# A minibinder for a Streptosporangiales helix-turn-helix protein

The surface the binder covers is made of short strands and neighboring loops, with hydrophobic side chains flanked by arginine and lysine. It belongs to a helix-turn-helix domain-containing protein from Streptosporangiales, and the sequence used here may be a single domain of that protein.

Target sequence: MKAGLSLAEIQRLPAVVDLVTAGQALGLGRTKTYALARTGDFPCRLIRVGKSYLVPTAELLSLLGLPPAGAPREPCDRPDTSAGPAAKE

The binder is an 84-residue helical miniprotein that meets this surface with its first two helices and the loop between them.

Starting binder sequence: SNDEAIAALAQQIKNANEVASAILEKVKKAAGKDDLTVEDVEDVLEYMTELLSNVTDERSRRKLRELIRQIRRIKRRLERKLYS

Predicted structure:
């Protein structure tokens, strides 16, 4: 899998993960991850508890563009039956 | 769009109680190490309240309210230590 963790691995993560694991899911190295967190530029919500940062896994899924369960979707394309053509009505 | 809203709600329900439980565990650990401030707990409560506002399943809301109560109890203990 590219960009760190696979889709299946991300969906199997605990409900919150530490900062480094969140960075891995986004394809970031440890150094870049900490730098972004320090400057407030990390792309996911961070919850500070003492000296630790926590990242809800749902935020990671949303950021990576993973669809919520529900609407059937083909892996390659958006379903045309519900949304119509690229013109988007 | 109702199907999309239902799927998003189901995703939030699945994660909300798990997130809250995991956060509570981290809060308890930080409190035991004296690493926790009242500000940290207030920020956690704010996030927990946001989670609760997005959950409509009554069983899940009840559990989330219980977790929030435990965090409030930790906040009160921290506040009492500051006054001691």
């Amino acid at each position: 899998m590219k960009a760190g963790l696979s889709l299946a691995e991300i969906q199997r993560l605990p409900a919150v993960v530490d900062l480094v694991t969140a960075g891995q899911a986004l394809g970031l190295g440890r150094t870049k991850t900490y730098a972004l967190a320090r400057t407030g530029d990390f792309p996911c919500r961070l919850i500070r508890v003492g000296k630790s940062y926590l990242v809800p896994t749902a935020e990671l899924l949303s950021l990576l563009g993973l669809p919520p369960a529900g609407a059937p979707r083909e892996p390659c394309d958006r379903p045309d039956t519900s949304a119509g053509p690229a013109a988007k009505e | 769009s109702n199907d999309e809203a239902i799927a998003a709600l189901a995703q939030q329900i699945k994660n909300a109680n798990e997130v809250a439980s995991a956060i509570l565990e981290k809060v308890k650990k930080a409190a035991g190490k004296d690493d926790l401030t009242v500000e940290d707990v207030e920020d956690v409560l704010e996030y927990m309240t946001e989670l609760l506002s997005n959950v409509t399943d009554e069983r899940s809301r009840r559990k989330l309210r219980e977790l929030i109560r435990q965090i409030r109890r930790i906040k009160r203990r921290l506040e009492r230590k500051l006054y001691s």

All structures here are predictions, and every effect on binding is computed from them rather than measured. Each mutant is compared with the parent sequence, meaning the best design up to that point.

## The strands and their charged border

The first mutant is E18D/D40Y. In the starting binder, Glu18 rests against target Ala15, while Asp40 forms a salt bridge with target Arg48 and a hydrogen bond to the backbone of Gly50. The pair is expected to reduce affinity. No reliable bound arrangement emerges. A bulky ring may fit poorly beside Gly50, but the shortened side chain at position 18 could also be responsible.

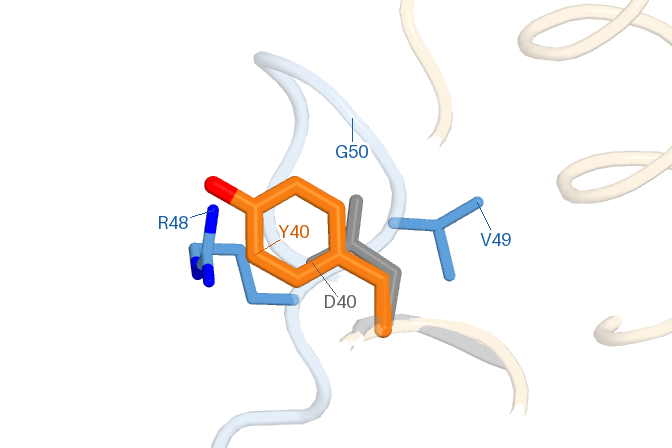
D40Y beside target Arg48, Val49 and Gly50, with the mutant laid onto the earlier pose and the old side chain in gray, the new one in orange and target residues in blue. Dashes in these pictures mark polar contacts in a single prediction; the description keeps to bonds found in a majority of the models.

V19T/D35E alters binder Val19, which contacts target Ala15 and Val16, and the loop residue Asp35, which lies against target Lys51. This combination is expected to enhance affinity and becomes the parent sequence. Thr19 only grazes the target, but Glu35 makes a salt bridge with Lys51, and binder Ile23 settles against target Val16. The longer acid may reach the lysine more easily, though neither mutation is tested alone.

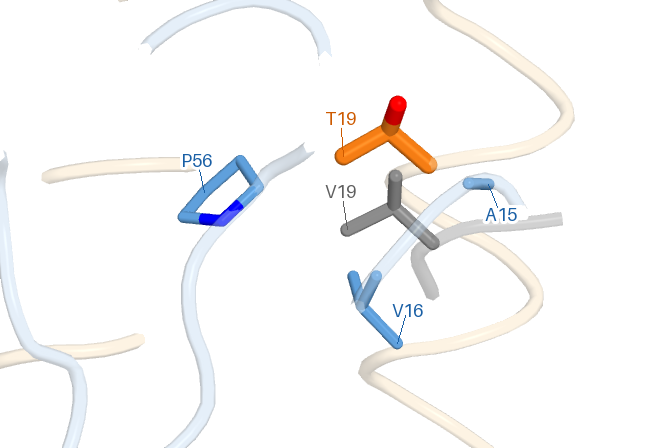
V19T near target Ala15, Val16 and Pro56.

In A30D/Y47W, binder Ala30 starts in light contact with target Val49 and Gly50, and binder Tyr47 lies across target Arg45, Ile47 and Pro56. Affinity is expected to fall sharply. The mutant cannot be placed on the target with confidence. Either a charge beside a hydrophobic valine or a larger ring in the tyrosine's place could explain this.

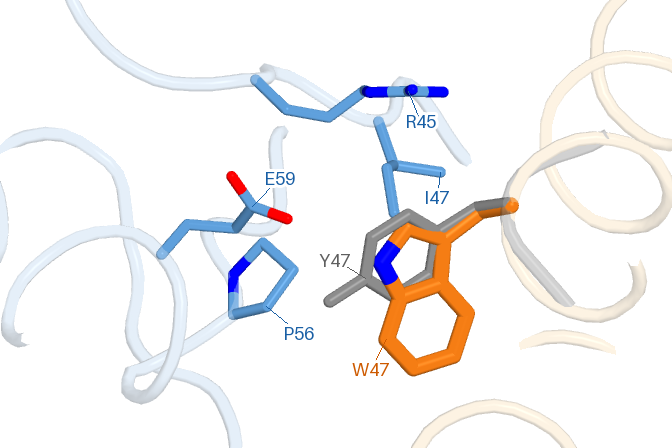
Y47W with target Arg45, Ile47, Pro56 and Glu59, the mutant laid onto the earlier pose.

A22Q/D40K replaces binder Ala22, which touches target Val16, and Asp40, which engages target Arg48, Val49 and the Gly50 backbone. The expected result is reduced affinity. Gln22 adds contact with target Ala15 and a hydrogen bond to the Val16 backbone, whereas Lys40 keeps only the bond to Gly50. A positive charge near Arg48 is a plausible cost, although the glutamine may contribute too.

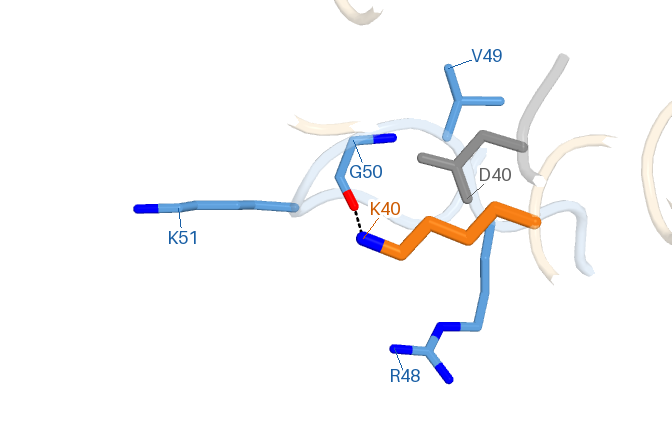
D40K alongside target Arg48, Val49, Gly50 and Lys51.

D40Q changes the same aspartate by itself, again starting from its salt bridge with target Arg48 and its contacts with Val49 and Gly50. It is expected to enhance affinity, and Gln40 joins the parent sequence. The salt bridge is gone, but the glutamine lies along all three target residues and still hydrogen-bonds to the Gly50 backbone. Close fit by a neutral, polar side chain appears to be worth more here than the charge pair.

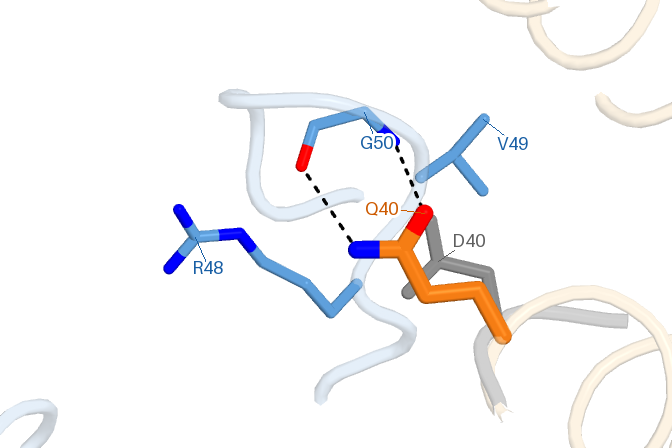
D40Q against target Arg48, Val49 and Gly50.

Q12R/Y47W combines a mutation at binder Gln12, which touches target Pro68, with tryptophan in place of the tyrosine over target Arg45, Ile47 and Pro56. Together they are expected to reduce affinity. Arg12 finds no lasting partner, Trp47 loses Pro56, and the salt bridge from binder Glu35 to target Lys51 disappears. The larger ring may seat less well, but the losses are too scattered to assign to one mutation.

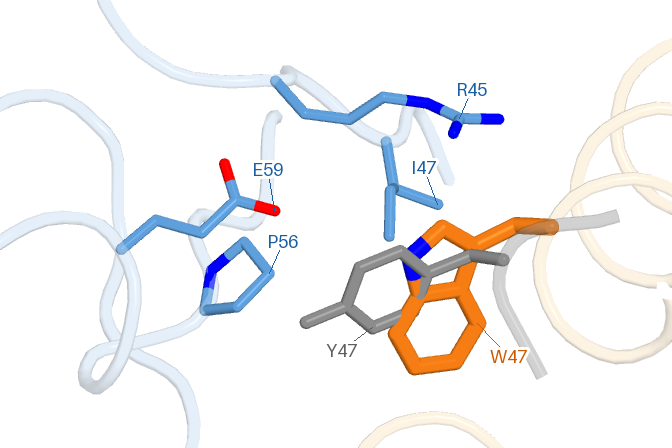
Y47W beside target Arg45, Ile47, Pro56 and Glu59.

E50Q removes the charge from binder Glu50, a salt-bridge partner of target Arg45. Affinity is expected to stay about the same, so the parent sequence keeps Glu50. Gln50 only brushes target Arg45 and Glu59. Meanwhile, binder Asp43 pairs with Arg45 and binder Tyr47 hydrogen-bonds to Glu59, which may make up for the lost bridge.

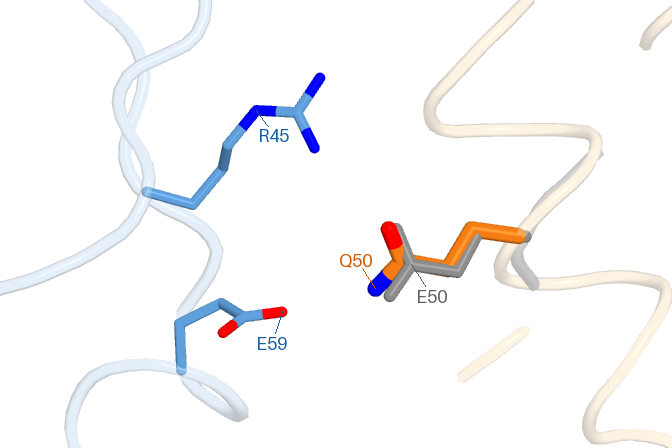
E50Q near target Arg45 and Glu59, with the old binder laid onto the new pose.

## The first helix and positions away from the strands

N15L replaces binder Asn15, which hydrogen-bonds to the backbone of target Ala69. The mutation is expected to enhance affinity and is carried into the parent sequence. Leu15 gives up that bond and nestles against target Ala15 and Ala58. Covering these small nonpolar side chains probably gains more than a polar bond to a loop that may be mobile.

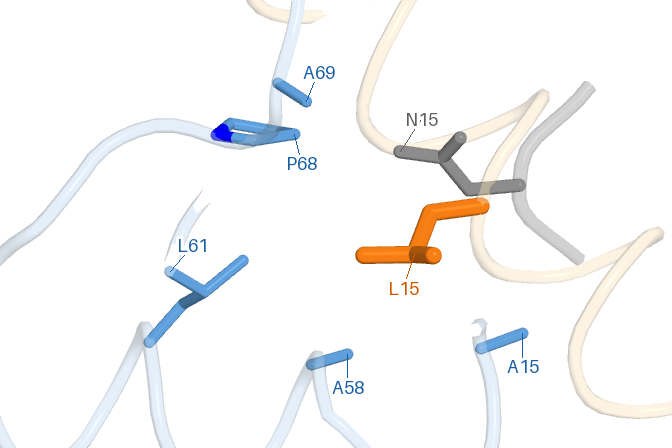
N15L among target Ala15, Ala58, Leu61, Pro68 and Ala69.

I74V shortens binder Ile74, a third-helix residue with no persistent target contact. No real change in affinity is expected, and the mutation is not kept. Val74 is likewise out of contact, as suits a conservative change away from the interface. Binder Glu4 no longer sits close to the like-charged target Glu74, without evident benefit.

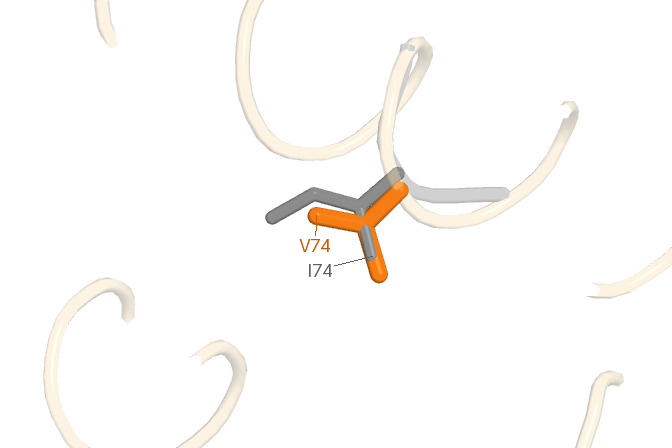
I74V, with no target residue close enough to be drawn.

A8S/E50D mutates binder Ala8, which skims target Pro68, Ala71 and Pro72, and Glu50, which pairs with target Arg45. The mutant is expected to bind about as well as the parent sequence, which stays unchanged. Neither Ser8 nor Asp50 holds a steady contact. Aspartate may be too short to reach Arg45, and the result again suggests that this salt bridge is dispensable.

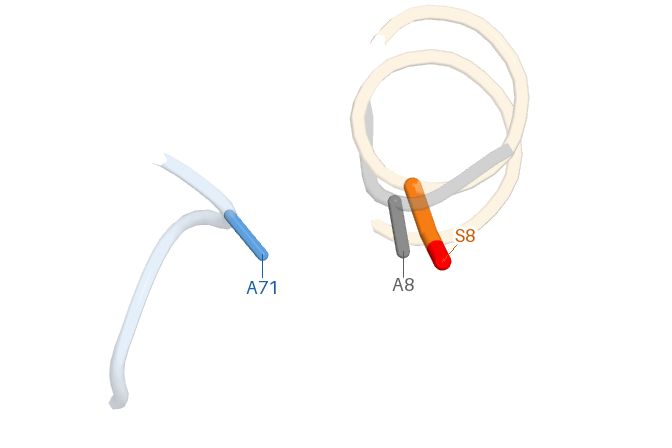
A8S near target Ala71.

## Around target Val49 and Gly50

V27W enlarges binder Val27, which sits against target Val49. This single mutation is expected to reduce affinity greatly. Trp27 still touches Val49, but at the far end of the helix binder Ala7 loses target Pro72 and Glu4 moves away from target Glu74. The indole may be too large for the space and shift the whole helix.

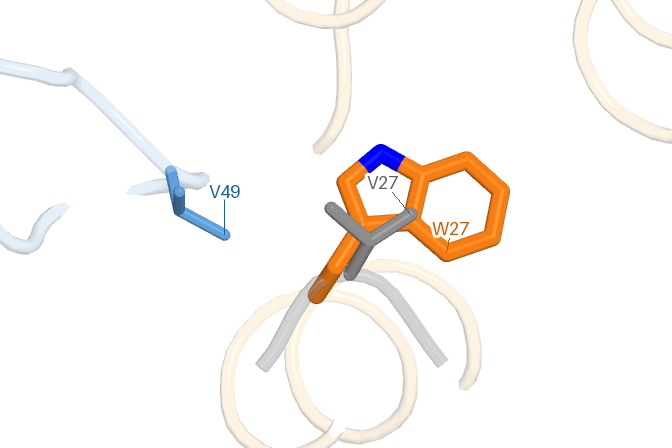
V27W against target Val49.

A30G/Y47N trims two side chains. Binder Ala30 contacts target Val49, and Tyr47 covers target Arg45, Ile47 and Pro56 while hydrogen-bonding to Glu59. A large loss of affinity is expected. The prediction gives no dependable binding mode. Asparagine probably cannot replace the ring's broad surface, and glycine both removes a methyl group and tends to destabilize helices, so either could be at fault.

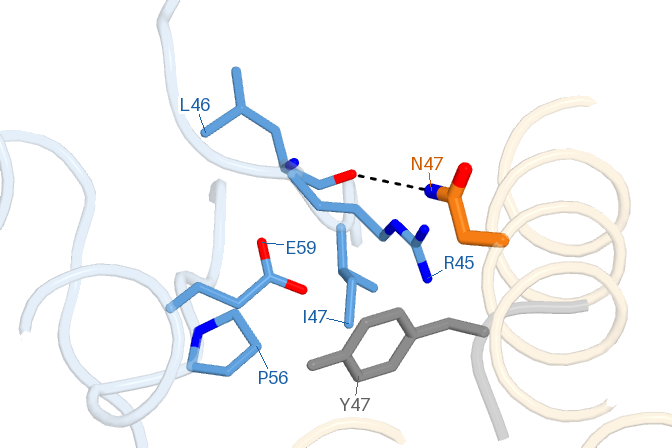
Y47N with target Arg45, Leu46, Ile47, Pro56 and Glu59.

V27T/E35D changes binder Val27, next to target Val49, and Glu35, which in this parent sequence touches target Lys51 without a salt bridge. The expected affinity is essentially unchanged, and neither mutation is adopted. Thr27 meets Val49 only lightly and binder Gln11 loses target Pro68, while Asp35 contacts target Gly50 and Lys51 and hydrogen-bonds to the Lys51 backbone. Small losses and gains may cancel.

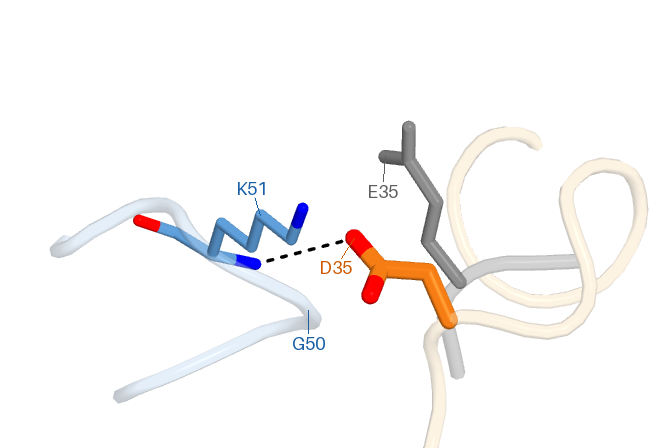
E35D beside target Gly50 and Lys51.

Q40Y/V44M acts on the second helix, where binder Gln40 runs along target Arg48, Val49 and Gly50, bonding to the glycine backbone, and Val44 just reaches target Ile47 and Val49. The pair is expected to reduce affinity severely. No trustworthy complex is obtained, as with the earlier mutant carrying Tyr40. Crowding against the strand is a reasonable explanation, though both mutants contain a second mutation.

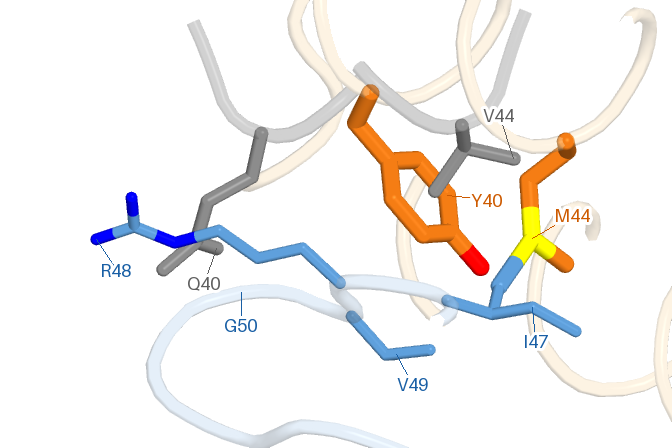
Q40Y/V44M facing target Ile47, Arg48, Val49 and Gly50.

## The target loop from Pro68 onward

In E4Q/Y47W, binder Glu4 begins against target Pro72 and near the like-charged Glu74, and Tyr47 holds target Arg45, Ile47, Pro56 and Glu59. Much weaker binding is expected. Gln4 has no stable contact, and binder Ala7 and Gln11 lose target Pro72 and Gly70, respectively, although binder Ile23 gains target Val16. Trp47 keeps the ring contacts but lacks the hydrogen bond to Glu59. Every mutant with Trp47 has fared poorly, which casts suspicion on it without isolating it.

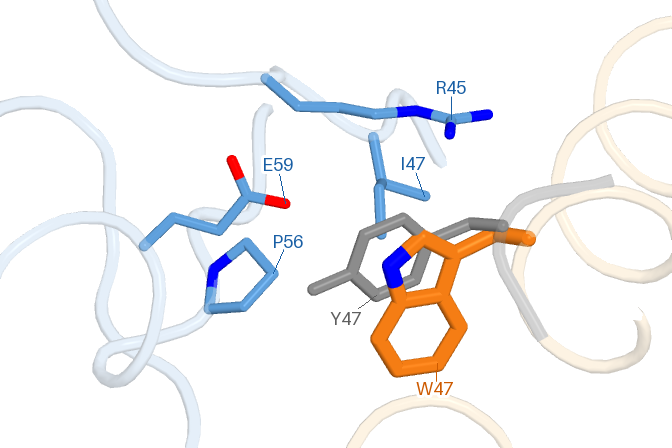
Y47W over target Arg45, Ile47, Pro56 and Glu59.

L15Y/E50L replaces binder Leu15, which rests on target Ala15 and Ala58, and Glu50, the partner of target Arg45. These mutations are expected to lower affinity. Tyr15 leaves the alanines for target Pro68 and Ala69, bonding to the Ala69 backbone as asparagine did, and Leu50 scarcely meets Arg45. Binder Ala7 and Gln11 also lose loop contacts. Since the Arg45 bridge has proved expendable before, leaving the alanine patch is the likelier cost, though Leu50 is not excluded.

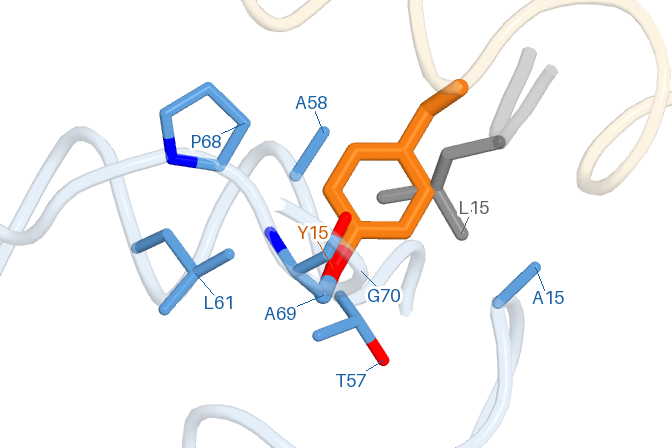
L15Y among target Ala15, Ala58, Leu61, Pro68 and Ala69.

Q11S/E35W mutates binder Gln11, which lies along target Pro68, Gly70 and Ala71, and Glu35, beside target Lys51. Little change in affinity is expected, and the parent sequence is retained. Ser11 keeps Pro68 and hydrogen-bonds to the target Ala69 backbone, while Trp35 leans on Lys51. The binder's loop seems to have room for a large residue and to need no negative charge at position 35.

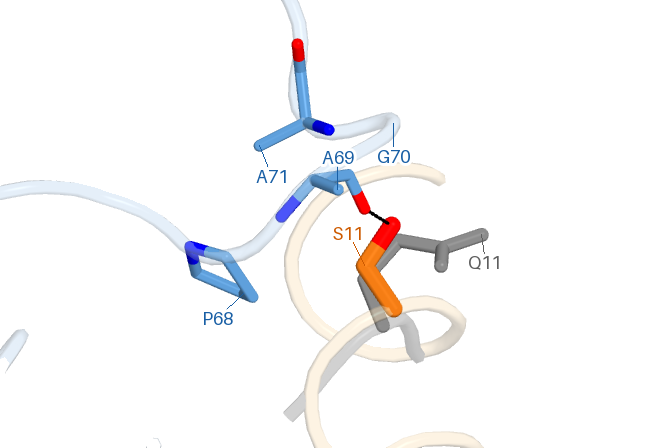
Q11S beside target Pro68, Ala69, Gly70 and Ala71.

E4P/I23L changes binder Glu4, against target Pro72 and close to Glu74, and Ile23, which only lightly meets target Val16 and Ile47. The pair is expected to enhance affinity and enters the parent sequence. Pro4 keeps the Pro72 contact without an opposing negative charge, and Leu23 sits firmly against Val16 and Ile47. Proline is often tolerated in a helix's first turn, and leucine's branching may fill the hydrophobic gap better, but their contributions cannot be separated.

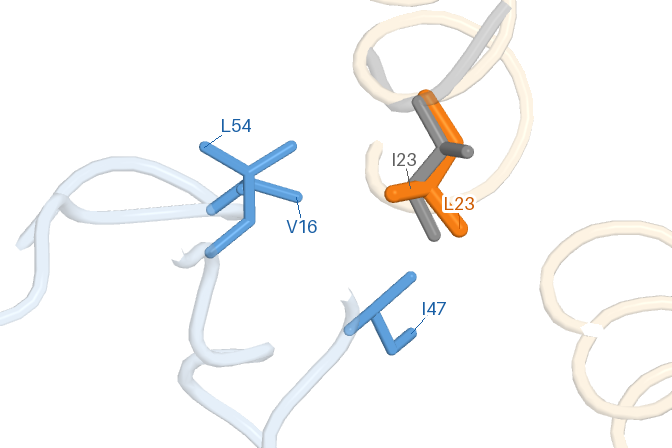
I23L with target Val16, Ile47 and Leu54.

## The whole interface

The best design carries E4P/N15L/V19T/I23L/D35E/D40Q. It is expected to bind much more strongly than the starting binder, and its interface is predicted with confidence.

Final binder sequence: SNDPAIAALAQQIKLANETASALLEKVKKAAGKDELTVEQVEDVLEYMTELLSNVTDERSRRKLRELIRQIRRIKRRLERKLYS

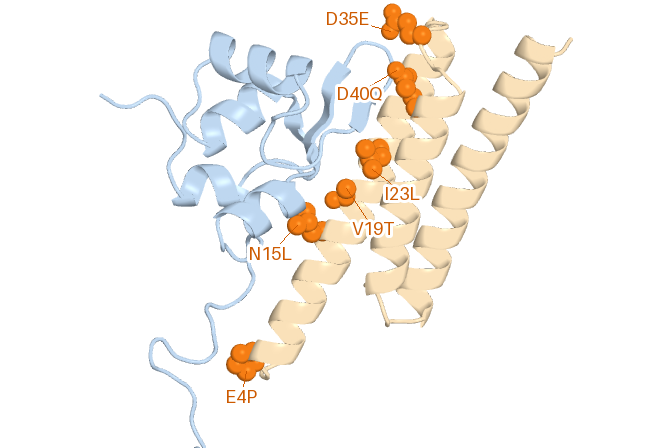
The final complex, with the target in pale blue, the binder in pale orange and side chains that differ from the start as orange spheres.

The predictions favor small to medium nonpolar side chains along the binder's first helix. Leu15 covers target Ala15 and Ala58, Ala22 and Leu23 meet target Val16, and Leu23 also reaches target Ile47. Val27 and Ala30 flank target Val49, and Lys26 lies against target Leu54. Near the binder's N-terminus, Pro4, Ala7 and Gln11 hold the target loop from Gly70 to Pro72.

On the second helix, the models favor glutamine at position 40, fitted along target Arg48 to Gly50 with its backbone hydrogen bond, and tyrosine at position 47, covering target Arg45, Ile47 and Pro56 and bonding to Glu59. Salt bridges seem less important, since binder position 35 accepts aspartate or tryptophan, and position 50 accepts glutamine or aspartate.

The clearest mutation to avoid is tryptophan at binder position 27. Tyrosine or lysine at 40, tyrosine at 15, aspartate or glycine at 30, and tryptophan or asparagine at 47 are also disfavored, with the caution that each appears only alongside another mutation.